Interviewer: The target is a group-specific protein from Exiguobacterium, with this sequence: MKLYIASRFDHTLTVRWLRDELRLRGHDLTYDWTMNDRAEDPEALRNIGLSEFEAVQQADAFVLVLPAGKSSHVELGVALATNRPIYLCMPDATYFTGPLASTFYHIGRTTPCFGTKEEWLTQIIADRSPEEQLTS

The starting minibinder is: QSLNGQDSPKDRARLEELSKKILPRPSKVPEADLETFVNLYEKYEEYITPEEFPEIAAAGAFMFFSK

In silico complex, binder last:
Amino acid sequence: MKLYIASRFDHTLTVRWLRDELRLRGHDLTYDWTMNDRAEDPEALRNIGLSEFEAVQQADAFVLVLPAGKSSHVELGVALATNRPIYLCMPDATYFTGPLASTFYHIGRTTPCFGTKEEWLTQIIADRSPEEQLTS
Amino acid sequence: QSLNGQDSPKDRARLEELSKKILPRPSKVPEADLETFVNLYEKYEEYITPEEFPEIAAAGAFMFFSK
């Protein structure tokens, strides 16, 4: 399975941990923006934007680690428009039903995943690969 | 400059040092340093203005708003 994981750059460690755990299970990312350097000019910005825009559409599933920034929410919109399975990763429900929640968290093929990053990973794998979660 | 009444000189110096690492090549910054930057930035966020701390503010903008 190929995934796109969207979040803010301050969540780099969490996103890289999810990437590494997914790779250990035979999955991969369509794009790893945590390895990007800061882009300053229009050509570099365009190239990164095109890569991310395409990578969301190529993914079997889209993962959003909340709280997230503006560009991550644009990518959520791309995943919604292309009917991708979406996993919203949050510590608890305050981002999902609270005053800061987006209406876009409640449409499409969205699944809220609460708890720790380990619990998010378990929920994503269980939903996408139910045979892997059998007591095998 | 100082983070006026709410800082440690060591914390300000560390934020400045980490900002100088992050801004040119964030992909080369060790993960422990990224984590330290996030924790220190959040601790002092209300005192960080672009006018007084331009490099720290720029690094914060990248880390929290670039994606």

Designer: None of these binders has been made or tested; structures and binding effects alike are predictions.

Interviewer: Binder loop residue Arg25 forms a salt bridge with target Asp37, and Phe62, in the binder's third helix, rests against target Phe9 and Arg38. Would Arg25 to Ser with Phe62 to Ala improve the binder?

Designer: Probably not; it looks far worse, with no reliable binding arrangement predicted. Losing the charge, the ring or both could be responsible.

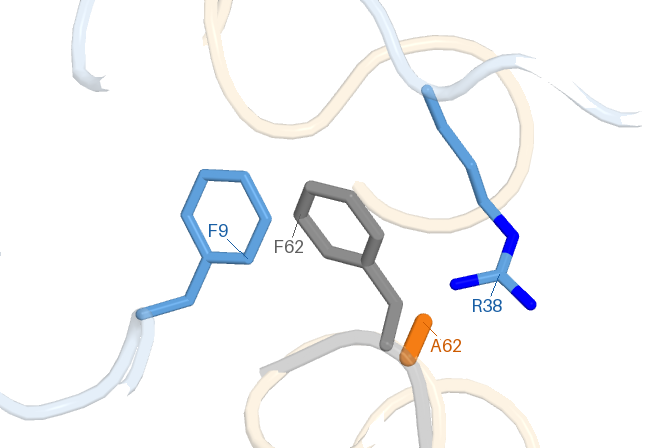
Phe62 to Ala near target Phe9 and Arg38, with the old side chain gray, the new one orange and target residues blue. These views use one predicted model apiece and draw its polar contacts as dashes; only those that persist from model to model count as bonds in the text.

Interviewer: Leu23, in the first helix, touches target Arg38. Should I expect Leu23 to Gln with Arg25 to Tyr to change binding?

Designer: Yes, predicted binding falls, and the binder's placement is uncertain. Gln is less hydrophobic, and Tyr cannot keep the salt bridge; either may matter.

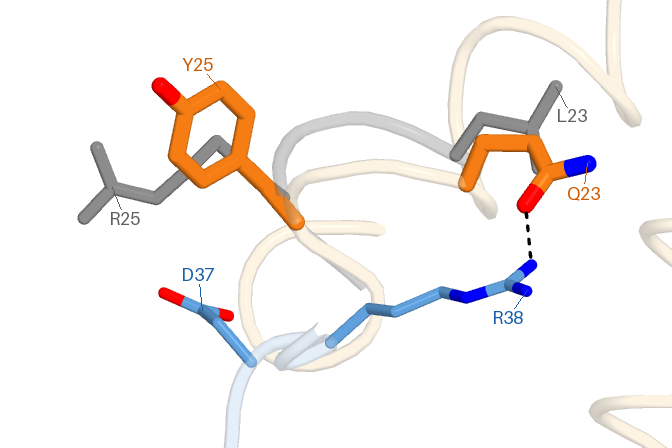
Leu23 to Gln and Arg25 to Tyr, with target Asp37 and Arg38.

Interviewer: Phe64, in the third helix, meets target Asp10. The terminal Lys67 pairs with target Glu75, hydrogen-bonds to Tyr4 and Ser72, and touches Ser7, Arg8 and Trp33. Is binding worse or better with Phe64 to Tyr and Lys67 to Ala?

Designer: Much worse, by prediction, with no dependable pose. Ala lacks lysine's reach and charge, though Tyr's added hydroxyl could also hurt.

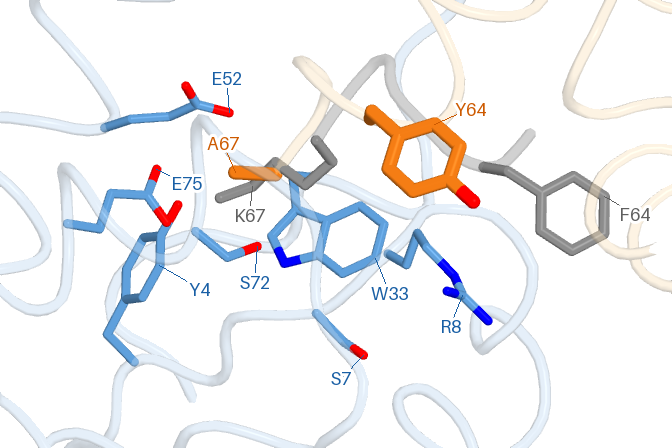
Lys67 to Ala and Phe64 to Tyr, with target Tyr4, Trp33 and Glu75.

Interviewer: How about Leu23 to Val, beside target Arg38, with Phe64 to Trp, beside target Asp10? Worth it?

Designer: Probably not; binding is predicted to fall sharply, and the complex is poorly defined. Both stay hydrophobic, so size or shape may matter.

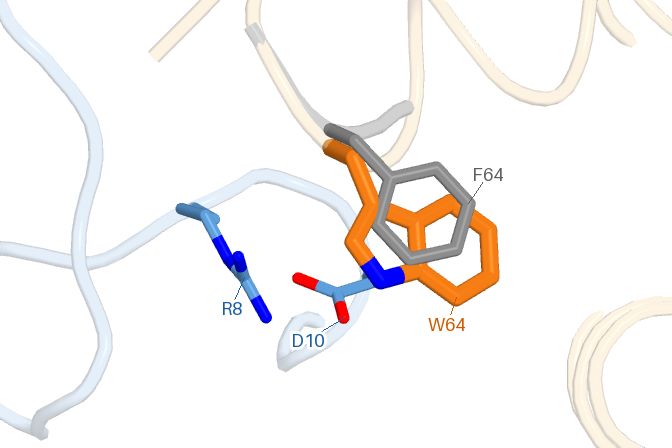
Phe64 to Trp, with target Arg8 and Asp10.

Interviewer: Help me understand Arg25 to Lys, at the bridge to target Asp37, with Phe62 to Leu, against target Phe9 and Arg38.

Designer: Predicted recognition suffers badly, leaving no trustworthy pose. Lys keeps the charge, so I suspect the missing ring, which could suit aromatic and arginine neighbours. This pair cannot prove that.

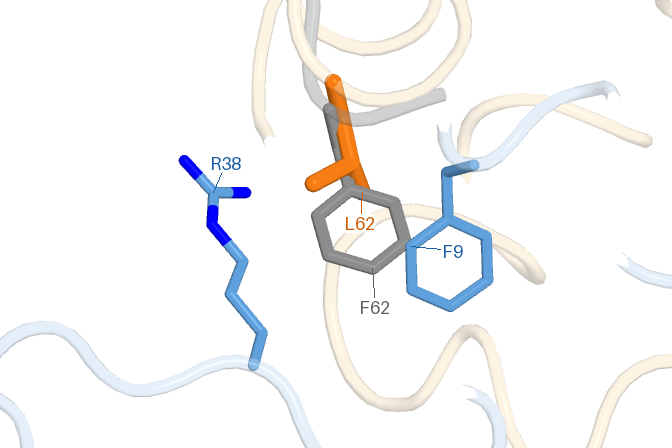
Phe62 to Leu, with target Phe9 and Arg38.

Interviewer: Leu34, in the second helix, lies against target Thr12 and Leu13. Would Leu34 to Asn help, together with Lys67 to Asn at the bridge to target Glu75?

Designer: Probably not; the prediction is far worse, and the docking is unclear. Short, polar Asn plausibly replaces neither a hydrophobic contact nor a long, charged side chain.

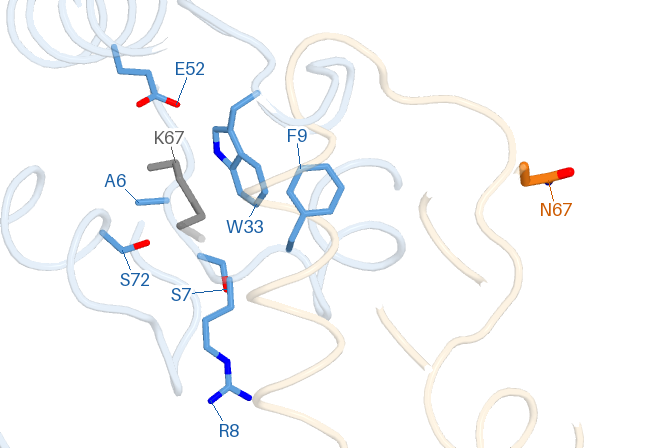
Lys67 to Asn, overlaid on the earlier pose, with target Trp33, Glu52 and Ser72.

Interviewer: Second-helix Glu35 touches target Leu13, and Lys67 touches target Trp33. Should Glu35 to Met with Lys67 to Trp leave binding intact?

Designer: Expect a large change for the worse, with no settled pose. Met seems reasonable beside leucine, so bulky, uncharged Trp is my tentative suspect.

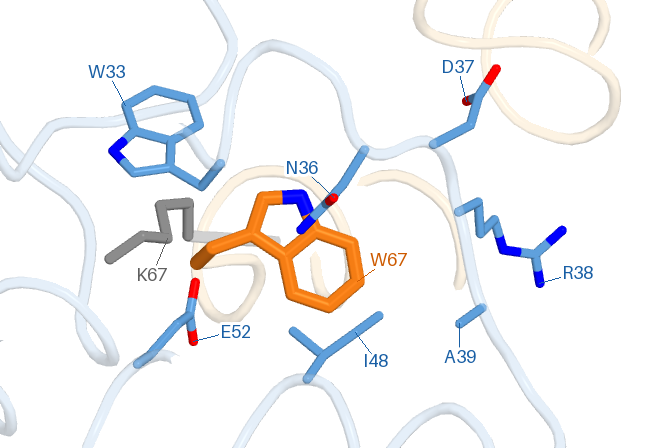
Lys67 to Trp, with target Trp33, Arg38 and Glu52.

Interviewer: Loop residue Ser27 touches target Met35 and hydrogen-bonds to target Asp37, while Lys67 pairs with target Glu75. Worse or better with Ser27 to Asp and Lys67 to Glu?

Designer: Worse in the prediction, and the placement is doubtful. Both put negative charge where the target is acidic. Yet neutral replacements of Lys67 fare worse in their variants, so repulsion cannot explain everything.

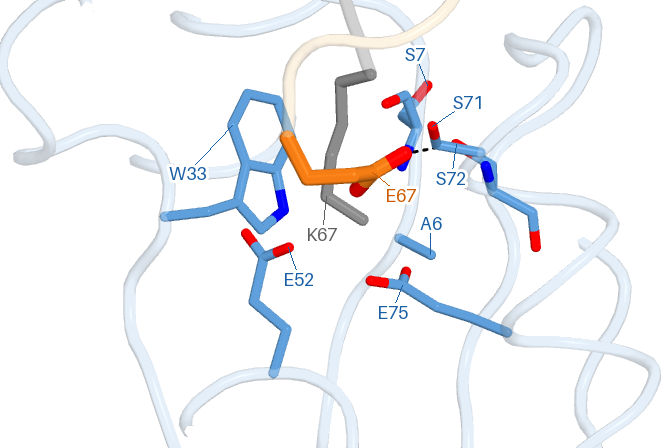
Lys67 to Glu, with target Trp33, Glu52 and Glu75.

Interviewer: Is Glu35 to Met, by target Leu13, worth pairing with Phe62 to Asn, by target Phe9 and Arg38?

Designer: Probably not; a steep loss is predicted, without a credible pose. Asn offers little of the ring's surface, although Met may contribute too.

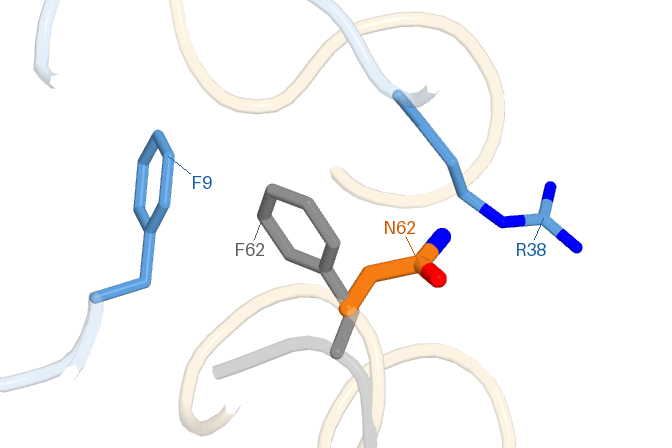
Phe62 to Asn, overlaid on the earlier pose, with target Phe9 and Arg38.

Interviewer: How is recognition affected by Arg25 to Gln, opposite target Asp37, and Phe64 to Thr, opposite target Asp10?

Designer: It is predicted to suffer greatly, and the binder finds no clear position. Gln gives up the charge and Thr the ring; their effects cannot be separated.

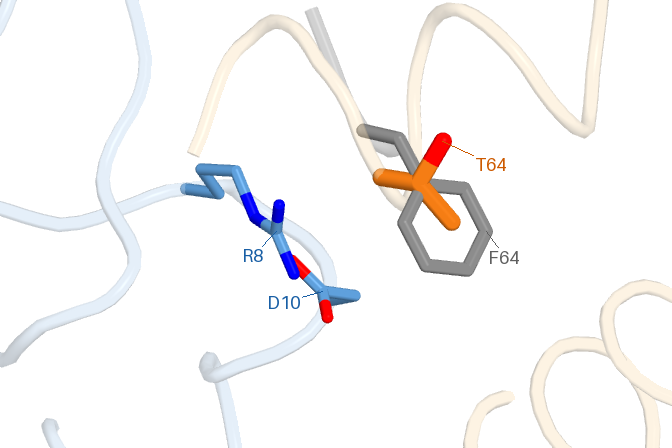
Phe64 to Thr, overlaid on the earlier pose, with target Arg8 and Asp10.

Interviewer: Leu34 contacts target Thr12 and Leu13, while Ser66, in the tail, only grazes target Phe9 and Ser71. Would Leu34 to Gly with Ser66 to Asn be an improvement?

Designer: Probably not; it looks far worse, and the modelled complex is unreliable. Gly removes a hydrophobic contact and may loosen the helix. Asn's part is unknown.

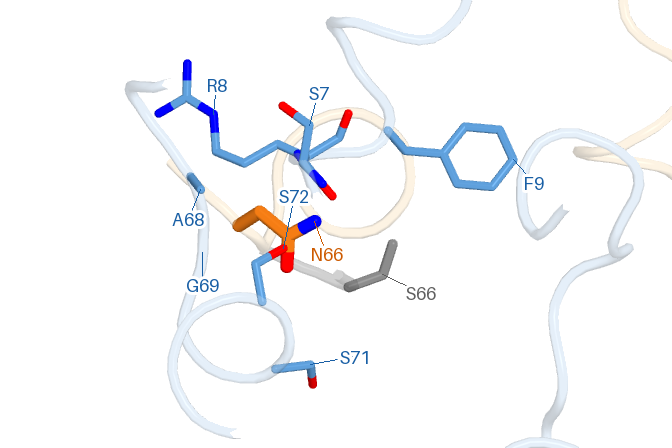
Ser66 to Asn, overlaid on the earlier pose, with target Phe9 and Ser71.

Interviewer: Ser27 hydrogen-bonds to target Asp37, and Lys67 to target Tyr4. Should I expect Ser27 to Glu with Lys67 to Tyr to alter binding?

Designer: Yes, predicted binding drops heavily, with no convincing pose. Glu may repel target Asp37, and Tyr cannot form lysine's salt bridge. The starting sequence remains the best design so far.

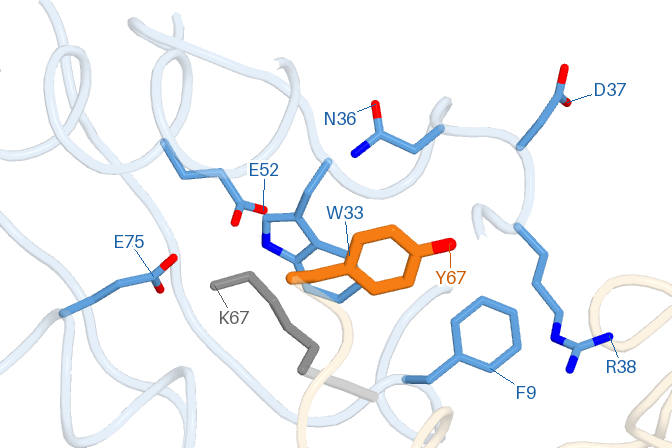
Lys67 to Tyr, with target Trp33, Glu52 and Glu75.

Interviewer: Ala58, in the third helix, has no steady target contact, and Ser66 just brushes target Phe9 and Ser71. Is binding worse or better with Ala58 to Lys and Ser66 to Tyr?

Designer: Better, by prediction, so both mutations carry forward. Lys58 forms a salt bridge with target Glu40, though it also nears the positive Arg38. Tyr66 lies against target Phe9 and Leu45 and hydrogen-bonds to the backbone of Ala39. Binder Pro26 loses touch with target Arg38, and Lys67 loses its backbone hydrogen bond to target Ser72. The new contacts from underused positions presumably outweigh those losses, but neither mutation can take sole credit.

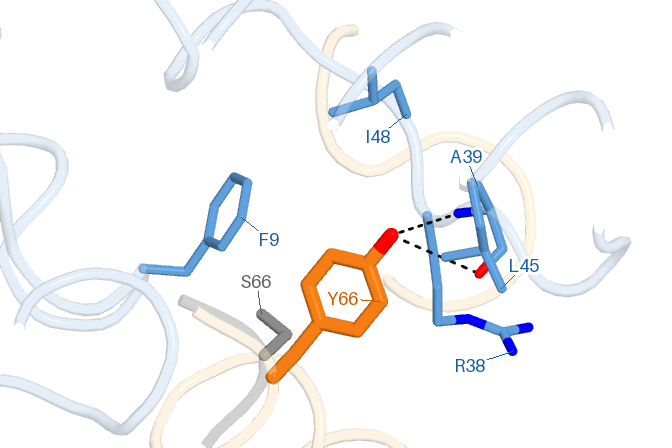
Ser66 to Tyr, with target Phe9, Ala39 and Leu45.

Interviewer: In this design, Arg25 pairs with target Asp37, which neighbouring Pro26 also touches. Is Arg25 to Lys with Pro26 to Phe worth it?

Designer: Probably, yes. A large gain is predicted, making this the best design so far. Lys25 keeps the salt bridge and lies along target Asp37. Phe26 reaches target Phe9 and Thr12, with a backbone hydrogen bond to Asp37. Elsewhere, Lys58 settles against target Arg38, and Lys67 gains a bridge to target Glu52 and regains the Ser72 bond, while Glu35 leaves target Leu13.

Phe offers a broad ring and a backbone NH that proline lacks, which may explain the gain, though the mutations come together. Lys25's presence here also suggests that Leu62 was the earlier pair's problem.

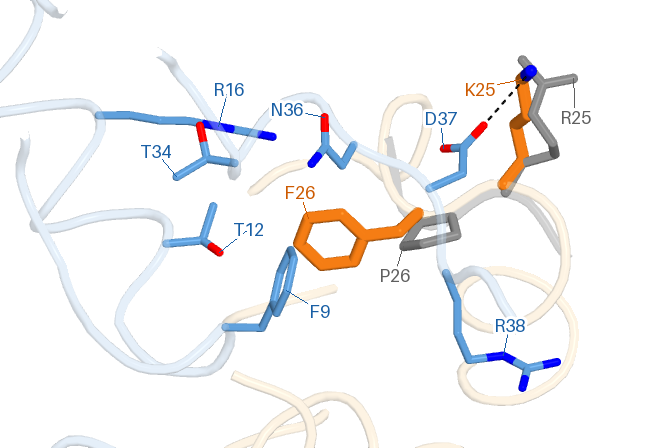
Pro26 to Phe and Arg25 to Lys, with target Phe9, Thr12 and Asp37.

Interviewer: Phe26 and Phe62 now both touch target Phe9. What do Phe26 to Leu and Phe62 to Met do to recognition?

Designer: Predicted recognition suffers severely, and the pose becomes uncertain. Both replacements are hydrophobic, suggesting that at least one site needs a flat ring.

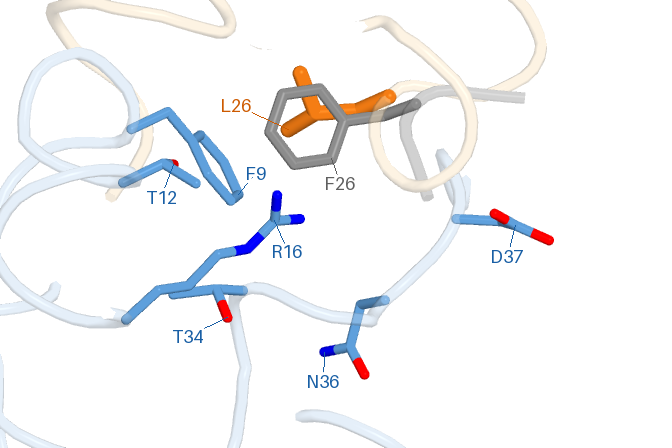
Phe26 to Leu, with target Phe9, Thr12 and Asp37.

Interviewer: Leu34 touches target Leu13, and Lys67 bridges target Glu52 and Glu75. Would Leu34 to Tyr with Lys67 to Asp make the binder better?

Designer: Probably not; it looks far worse, with no secure placement predicted. Asp is too short and wrongly charged for those bridges, and Tyr may crowd its site.

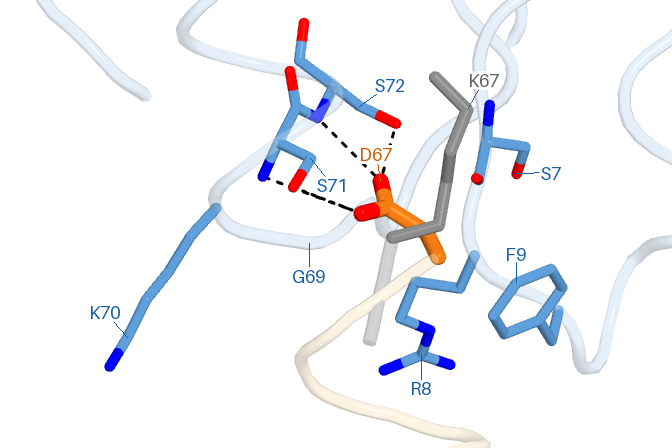
Lys67 to Asp, with target Ser7, Ser71 and Ser72.

Interviewer: Second-helix Glu31 touches target Leu13 and pairs with Arg16, while Phe62 meets target Phe9 and Arg38. Should Glu31 to Asp with Phe62 to Met preserve binding or change it?

Designer: The prediction is a large change for the worse. Both new residues keep the same partners, and only binder Leu23's contact with target Arg38 disappears. The contacts do not really explain so big a fall.

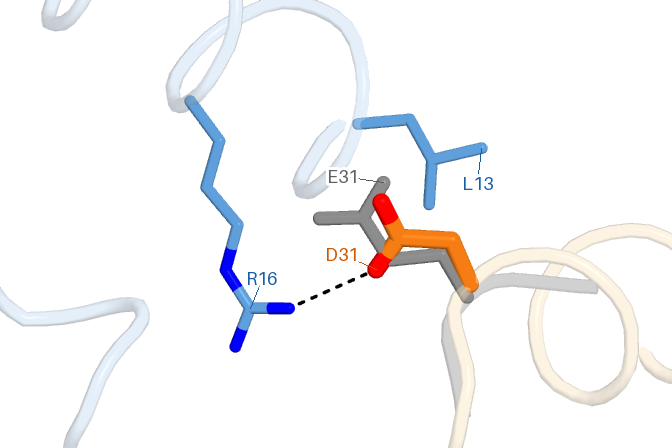
Glu31 to Asp, with target Leu13 and Arg16.

Interviewer: Phe62 sits by target Phe9 and Arg38, and Phe64 by target Asp10. Worse or better with Phe62 to Ala and Phe64 to Ala?

Designer: Far worse, as predicted, with no well-defined complex. Removing both rings probably strips away much of this helix's contact surface.

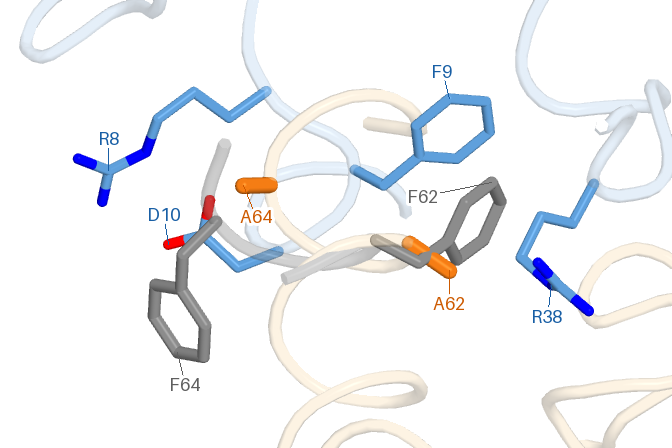
Phe62 to Ala and Phe64 to Ala, overlaid on the earlier pose, with target Phe9, Asp10 and Arg38.

Interviewer: Which design comes out best overall?

Designer: The one carrying Arg25 to Lys, Pro26 to Phe, Ala58 to Lys and Ser66 to Tyr. It is predicted to bind far better than the start, with a confidently modelled interface: QSLNGQDSPKDRARLEELSKKILPKFSKVPEADLETFVNLYEKYEEYITPEEFPEIAKAGAFMFFYK

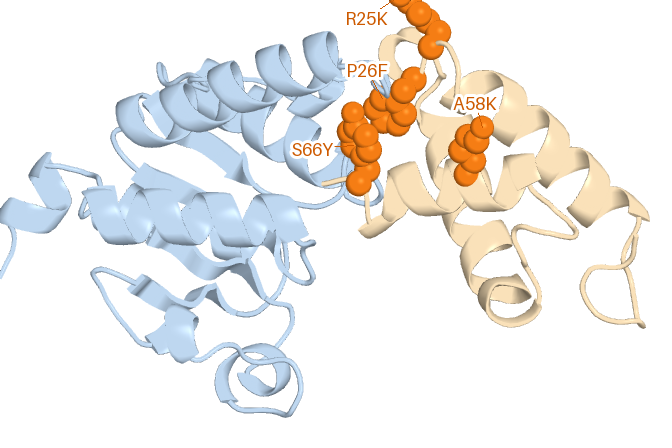
The final complex, with the target pale blue, the binder pale orange and the changed side chains as orange spheres.

Interviewer: What does this target want from a binder?

Designer: The predictions favor aromatic rings around target Phe9, from binder Phe26, Phe62 and Tyr66, with Phe64 beside target Asp10 and Met63 hydrogen-bonding backbone to backbone. They favor a long, positive Lys67 reaching target Glu52 and Glu75, and Lys25 and a small, polar Ser27 at target Asp37. Binder Leu23 and Lys58 lie against target Arg38, Leu34 covers target Leu13, and Glu31 pairs with target Arg16.

They argue against acidic residues at binder positions 27 and 67, and against replacing Leu34, Phe62, Phe64 or Lys67, even with similar side chains where those appear. Because every variant pairs mutations, these preferences for individual positions remain inferences.